Designing a minibinder against cell fusion protein cfr1

The target is the BRCT domain of cell fusion protein cfr1 from Schizosaccharomyces pombe.

Target sequence: LRMIDLTGIQVCVGNMVPNEMEALQKCIERIHARPIQTSVRIDTTHFICSSTGGPEYEKAKAANIPILGLDYLLKCESEGRLVNVSGFYI

Starting binder: NRVRVEFEGITEEVDPAKFQRELERSKRELERFKRRNPEVADLIDELISAIDSGASLVEILNILKSYLEDAESASLSLIIDHFKYKIGEAAQ

The two are predicted to dock like this:
Amino acid sequence: LRMIDLTGIQVCVGNMVPNEMEALQKCIERIHARPIQTSVRIDTTHFICSSTGGPEYEKAKAANIPILGLDYLLKCESEGRLVNVSGFYI
Amino acid sequence: NRVRVEFEGITEEVDPAKFQRELERSKRELERFKRRNPEVADLIDELISAIDSGASLVEILNILKSYLEDAESASLSLIIDHFKYKIGEAAQ
Repeated sequence: LRMIDLTGIQVCVGNMVPNEMEALQKCIERIHARPIQTSVRIDTTHFICSSTGGPEYEKAKAANIPILGLDYLLKCESEGRLVNVSGFYI
Repeated sequence: NRVRVEFEGITEEVDPAKFQRELERSKRELERFKRRNPEVADLIDELISAIDSGASLVEILNILKSYLEDAESASLSLIIDHFKYKIGEAAQ
């Protein structure tokens, strides 16, 4: 039995190209994760971006929040679980 | 039943019971943040200990103020912002 707990995911979004932003929003809805943040907070679990840079990226980096591409979340959804972050870092 | 609060540039009238409920939610978030950011571990331990002891809004804010007298960090700033958001939520 696998425990599926994707509802605890709290994404803050960084620099996103529009088609990836749309895909991110739909993914968040499908996995019932928390609403996407535009500012990093202590409850941010993952920072998702298409490219590095910007003040929220720097906050995430300074607070040791994983900085990942959209494909990370798509992989978690596909597998129904939180997967290892290795290989998805931006 | 509301208490007037001034903290780090905001002024709100806060429902203390609502604030206390938000503090319980904060413990888990603070524990996770501490693991990622050990330089703020002392502050977070003090906050969690205070929450477990039933600390009032004023007591929580005084803990935060005591750490603000030192050099700022990104981690400290995020904790301060967290409690500003909780104050705002309890003022709704």

All structures and binding outcomes here are computed predictions, not measurements.

The first step makes the substitutions F33I/N37E/L78F in the binder. Originally, F33 rests against the target's I42 and A63, loop residue N37 touches target A63 and hydrogen-bonds to its backbone, and L78 meets target V40. Does this weaken or strengthen predicted binding? It weakens it greatly, and the binder can no longer be placed reliably. Reshaping hydrophobic contacts while putting a charge in place of a hydrogen-bonding amide may spoil the fit. The starting design remains the current lead.

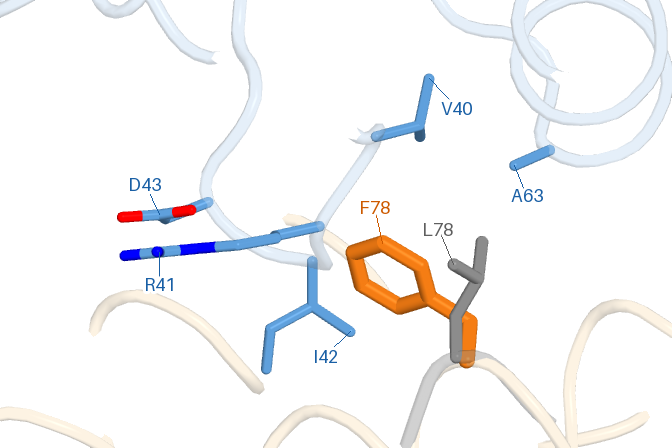
L78F near target V40, I42 and A63, with the old side chain gray, the new one orange and target residues blue. The close-ups each come from a single predicted structure, whose polar contacts are dashed; only those that persist from model to model count as bonds in the text.

The binder's E29, in helix 1, touches target I42 and the similarly charged D43, while its N37 and L78 meet target A63 and V40. Would E29D/N37F/L78Y be expected to bind better or worse than the current lead? Far worse, by prediction, with no trustworthy complex. Aspartate keeps the negative charge and phenylalanine's side chain cannot hydrogen-bond, so a useful contact is probably lost with no repulsion removed.

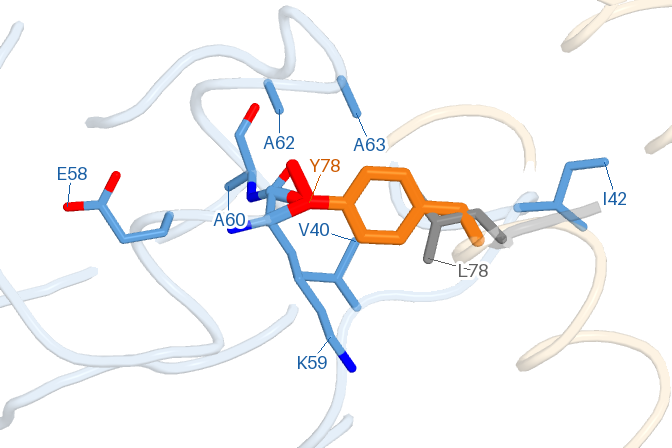
L78Y with target V40, I42, K59 and A63.

What's the verdict on S73D/L78Y/H82W, which changes a binder loop serine with no lasting contact and the helix 4 residues lying against target V40 and I42? Strongly unfavourable: modelled binding is much weaker and the placement uncertain. Larger rings on neighbouring helical turns might crowd the surface, though neither can be blamed individually.

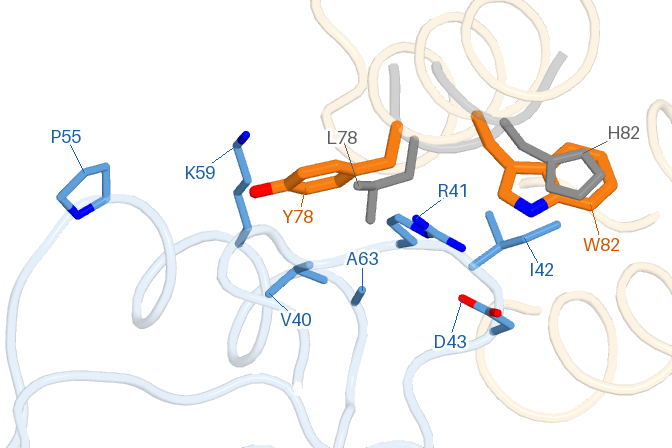
L78Y and H82W with target V40, R41, I42 and D43.

In the binder, N62 of helix 3 has no regular partner, I79 grazes target I42, and H82 leans on that same isoleucine. Would N62R/I79K/H82W be expected to bind less well than the current lead? Yes, far weaker binding is predicted, without a dependable arrangement. Lysine may bring charge where a hydrophobic side chain is needed.

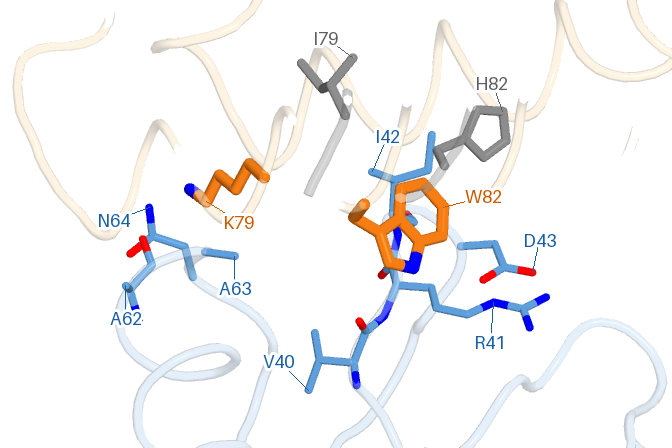
H82W and I79K with target I42, D43 and A63.

What's the binding outcome of L68F/L78F/H82W, which enlarges the binder's noncontacting L68 along with its residues facing target V40 and I42? A large predicted reduction, with no clear docking position. One suspect is the extra bulk at binder position 78, where leucine may already fill the available space.

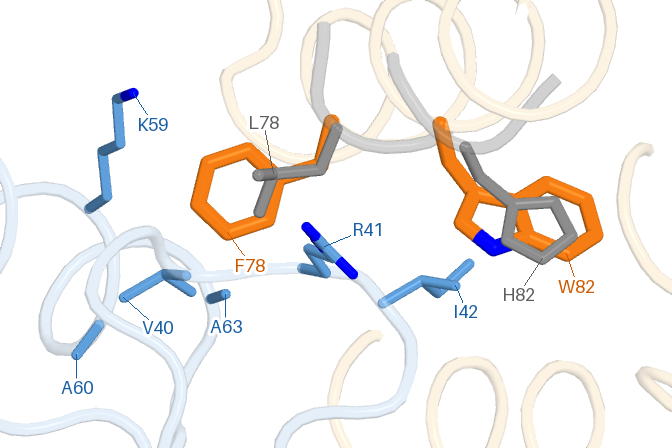
L78F and H82W with target V40, R41 and I42.

The binder's T11, on strand 2, holds no steady contact, its S75 skims target A62, and its H82 meets target I42. Does T11E/S75D/H82R weaken or strengthen modelled binding? Neither; the prediction is about steady. However, the binder sits differently, and none of the new residues keeps a target contact. The result therefore says little about arginine's fit at the original site, and these substitutions are not kept.

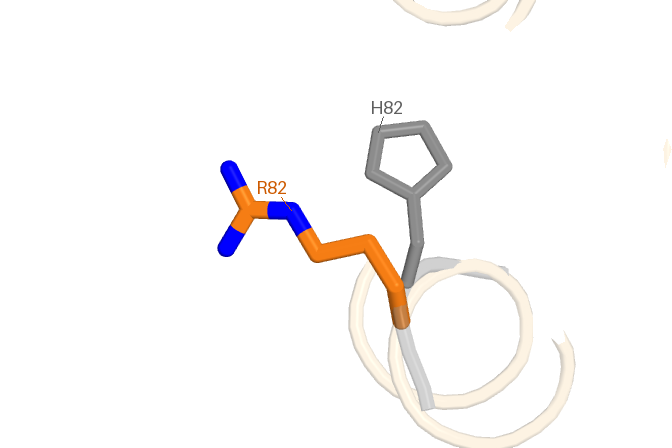
H82R, with the old binder laid onto the new pose and no target residue near enough to draw.

Binder loop residue R36 hydrogen-bonds to the backbone of target T44 and T45, and both touches target N64 and bonds to it through its own backbone. Would R36Q/L78T/H82M, which also alters the contacts with target V40 and I42, be expected to bind better or worse? Much worse, the prediction says, leaving the complex unresolved. Threonine is smaller and more polar than leucine, and may cover the target's valine poorly.

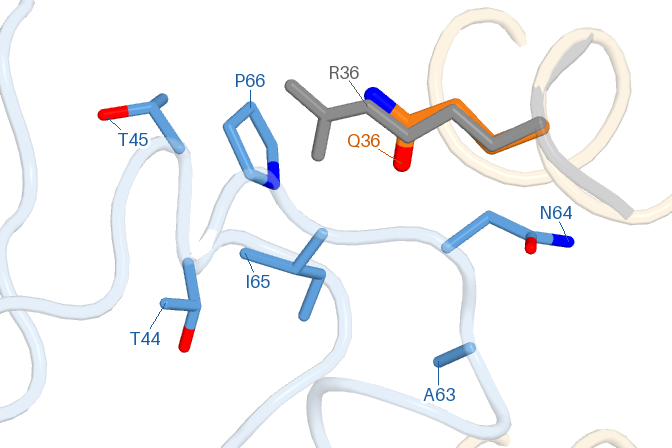
R36Q with target T44, T45 and N64.

What's the verdict on N37F/I79V/H82I, replacing the binder's link to target A63 and its lighter and firmer contacts with target I42? Unfavourable, with far weaker computed binding and no reliable placement. Extra hydrophobic surface may be a poor exchange for the asparagine's hydrogen bond, although the helix 4 substitutions could also contribute.

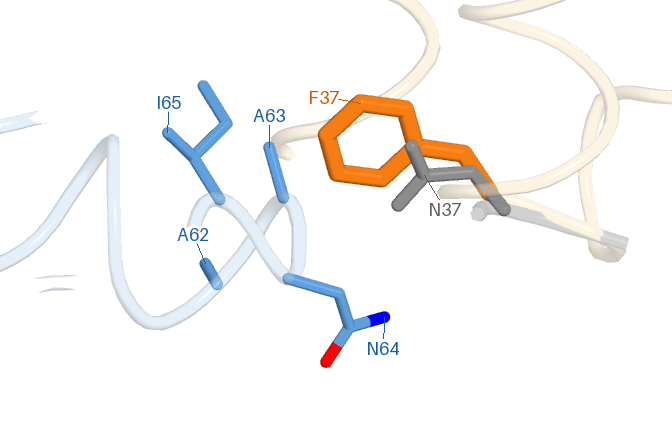
N37F with target A62, A63, N64 and I65.

The binder's N37 bonds to target A63, its A74 brushes target A62, and its Y85 lies along target R41. Is N37F/A74L/Y85F predicted to bind less well? Yes, much weaker binding is expected, and the geometry is again uncertain. Every variant carrying N37F has fared this way, which casts suspicion on it without isolating it.

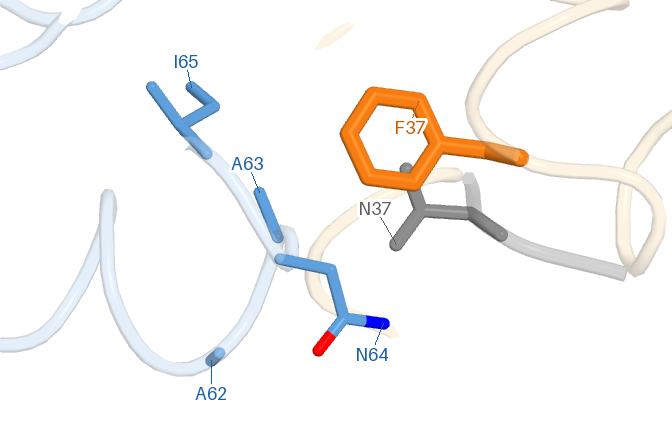
N37F beside the target stretch from A62 to I65.

What's the binding outcome of F33L/R36E/L78N, where the binder's F33 covers target I42 and A63, its R36 reaches target T44, T45 and N64, and its L78 meets target V40? A steep predicted reduction, with no credible complex to inspect. Shrinking the phenylalanine and making the leucine polar plausibly strips away hydrophobic contact. The starting design is still the current lead.

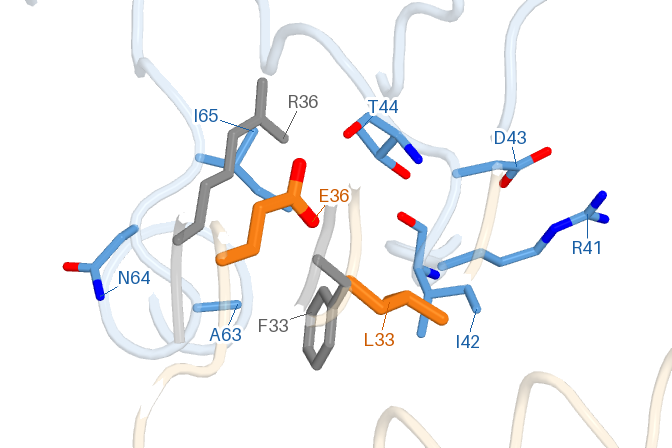
R36E and F33L with target I42, T44, A63 and N64.

Recall that the binder's E29 sits against target I42 and acidic D43, its R36 bonds to target T44, T45 and N64, and its Y85 touches target R41. Does E29I/R36P/Y85E weaken or strengthen predicted binding? It strengthens it greatly, and this variant becomes the current lead.

Binder I29 still touches target I42 and D43, but no longer sets one negative charge beside another. Binder E85 forms a salt bridge with target R41. Binder P36 gives up the bonds to the target threonines yet keeps the backbone bond to target N64. Better charge matching is a likely explanation, and proline may also stiffen the loop, but the credit cannot be divided among them.

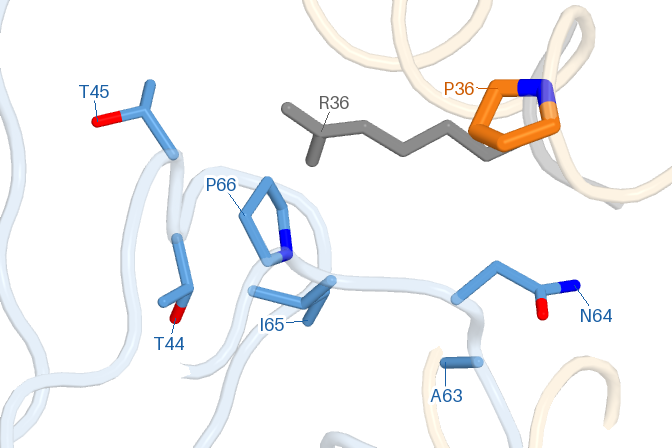
R36P with target T44, T45 and N64.

Now binder I29 contacts target I42 and D43, binder P36 bonds to target N64, and binder S75 just reaches target A62 and A63. Would I29R/P36R/S75D be expected to bind better or worse than the current lead? Far worse in the prediction. Yet R29 keeps its predecessor's contacts and adds a salt bridge to target D43, R36 regains the bonds to target T44 and T45, and D75 still grazes the alanines. The contacts do not explain the loss; added polar bonds evidently guarantee nothing.

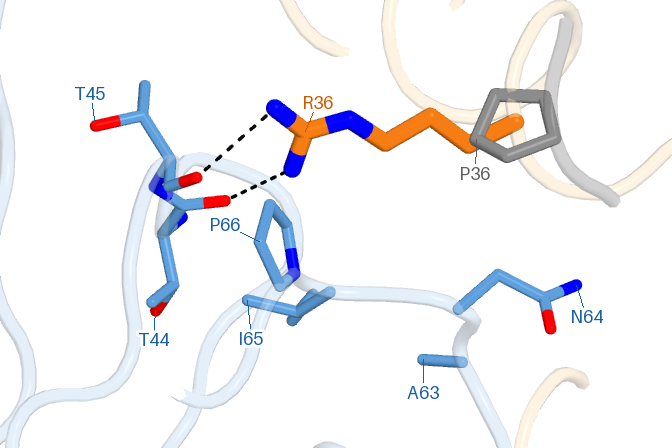
P36R with target T44, T45 and N64.

What's the verdict on F33Y/A74R/E85W, given that binder F33 spans target I42 and A63, binder A74 skims target A62, and binder E85 pairs with target R41? Unfavourable, with far weaker modelled binding. Y33 retains only target I42, R74 presses against target A62, and W85 touches target R41 without a salt bridge. Elsewhere, binder N37 loses a hydrogen bond to target N64, and binder R25 approaches the likewise positive target R34. Losing polar bonds while adding positive charge may together be costly.

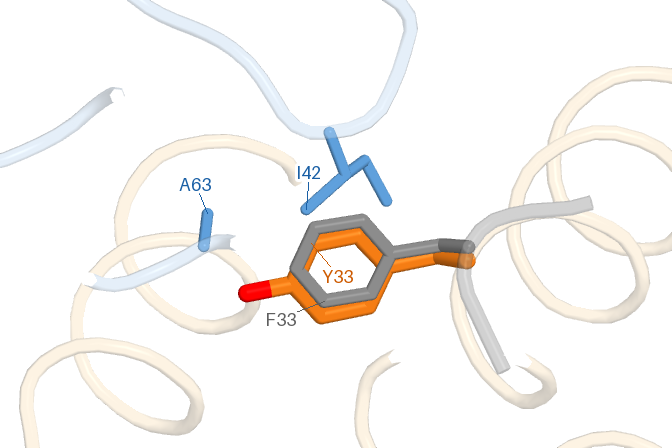
F33Y with target I42 and A63.

The binder's I29 touches target I42 and D43, its L30 also meets target I42, and its loop residue E39 has no stable partner. Would I29A/L30F/E39N be expected to bind less well? Yes, weaker binding is predicted. A29 and F30 keep the same partners, N39 has none, and binder A74 settles against target A62. Perhaps a small side chain beside a bulky one encloses target I42 less snugly than isoleucine and leucine do.

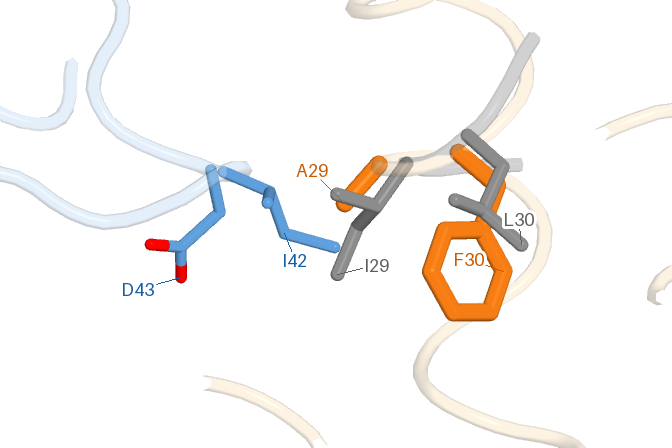
I29A and L30F with target I42 and D43.

What's the binding outcome of F33Y/A74I/E85Y, again changing the binder's ring over target I42 and A63, its faint contact with target A62 and its salt bridge to target R41? No meaningful shift is predicted, so the current lead stays. Y33 loses target A63, I74 gains contact with target K59 and A62, Y85 lies against target R41, and binder R25 again nears target R34.

Since F33Y and the loss of the salt bridge occur here too, they need not cause a large fall. Isoleucine at binder position 74 may compensate, suiting an alanine and the hydrocarbon stem of a lysine better than arginine does. Position 85 also differs between those variants, so this remains an inference.

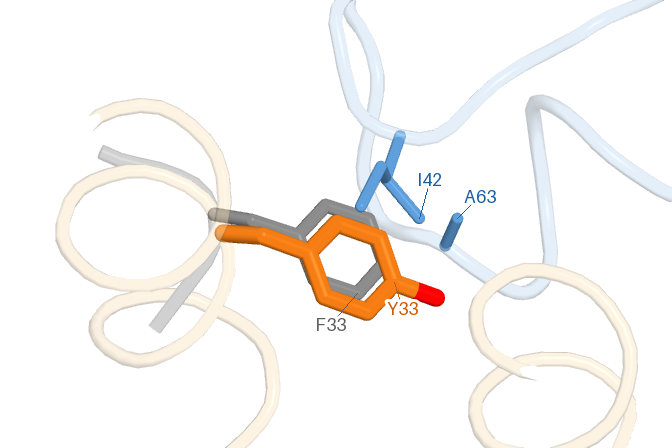
F33Y beside target I42 and A63.

Binder L30 rests on target I42, while binder A74 and I79 only brush target A62 and I42, respectively. Does L30R/A74I/I79E weaken or strengthen computed binding? It weakens it severely, and no convincing complex emerges. A74I was tolerated in the previous step, so the likelier trouble is charge at positions 30 and 79, which could disturb the hydrophobic contact or the binder's own fold.

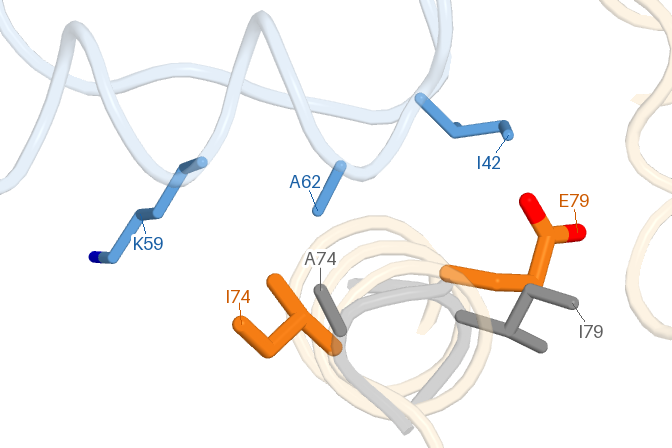
A74I and I79E with target I42, K59 and A62.

In the current lead, N37 hydrogen-bonds to target A63 and N64, L78 covers target V40, and I79 lightly touches target I42. Would N37E/L78A/I79M be expected to bind better or worse? Far worse, as modelled, with its placement in doubt. Glutamate's side chain cannot donate a hydrogen bond as asparagine's can, and alanine probably leaves the target's valine poorly covered.

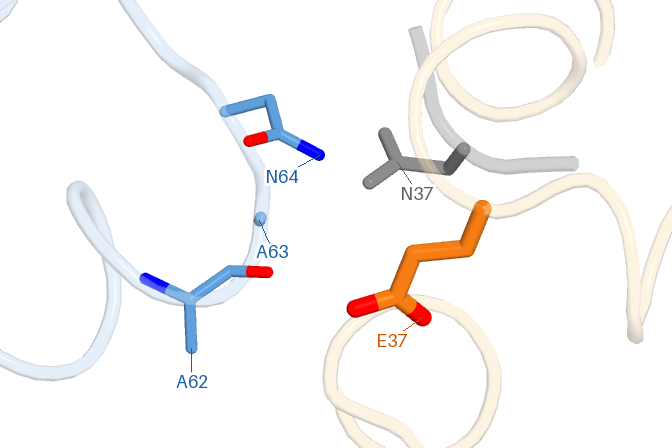
N37E with target A62, A63 and N64.

The binder's E39 and helix 3 residue Y67 make no lasting target contact, while its H82 lies against target I42. What's the verdict on E39N/Y67H/H82W? Favourable: predicted binding improves, and this becomes the current lead. W82 reaches across target I42 and D43, while N39 and H67 still lack partners. Binder R25 gains a salt bridge to target D43, although it also nears target R34, and binder K86 approaches target R41, both pairings of like charge.

Tryptophan's broader ring and the new salt bridge plausibly help, though indirect effects of the other substitutions cannot be excluded. Earlier variants with H82W also changed binder L78 or I79 and lacked E29I/R36P/Y85E, so a substitution should not be judged solely by the company it keeps.

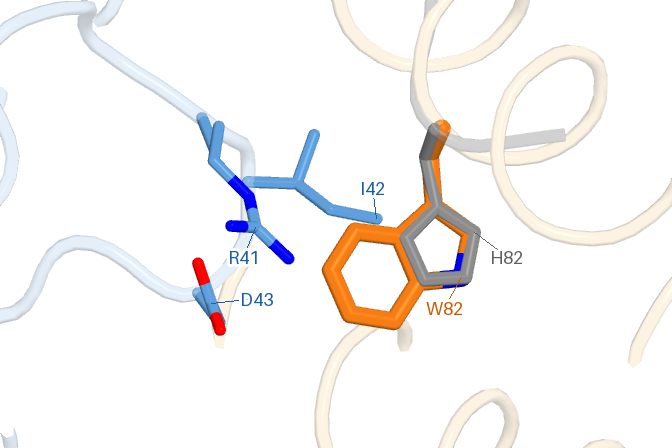
H82W with target R41, I42 and D43.

This design is the best overall and is predicted to bind far better than the start, in a confidently modelled complex. It carries E29I/R36P/E39N/Y67H/H82W/Y85E.

Final binder: NRVRVEFEGITEEVDPAKFQRELERSKRILERFKRPNPNVADLIDELISAIDSGASLVEILNILKSHLEDAESASLSLIIDWFKEKIGEAAQ

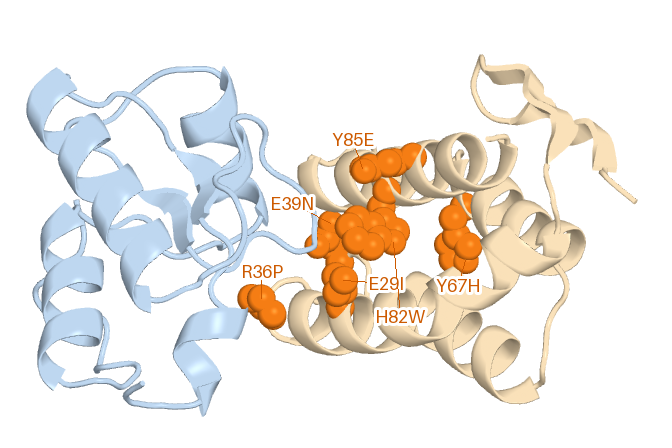
The whole final complex, with the target pale blue, the binder pale orange and side chains that differ from the start as orange spheres.

What, then, does this target want? The predictions favour a hydrophobic enclosure for its I42, built from the binder's I29, L30 and F33 in helix 1 and W82 in helix 4, with binder L78 covering target V40. In the binder's loop, they favour asparagine at 37 to bond with the backbone of target A63, and accept proline at 36, whose backbone still bonds to target N64. Around these, the best design matches charges, pairing binder E85 with target R41 and binder R25 with target D43, while binder R32 rests against target T45. Tyrosine at 85 can also serve in combination with F33Y/A74I.

The predictions argue against an acid at binder position 29, charges at 30 or 79, and adding arginines merely to collect polar bonds. They most consistently favour keeping the binder's N37, L78 and I79: every variant that replaced any of them lost its reliable placement, although always alongside other substitutions.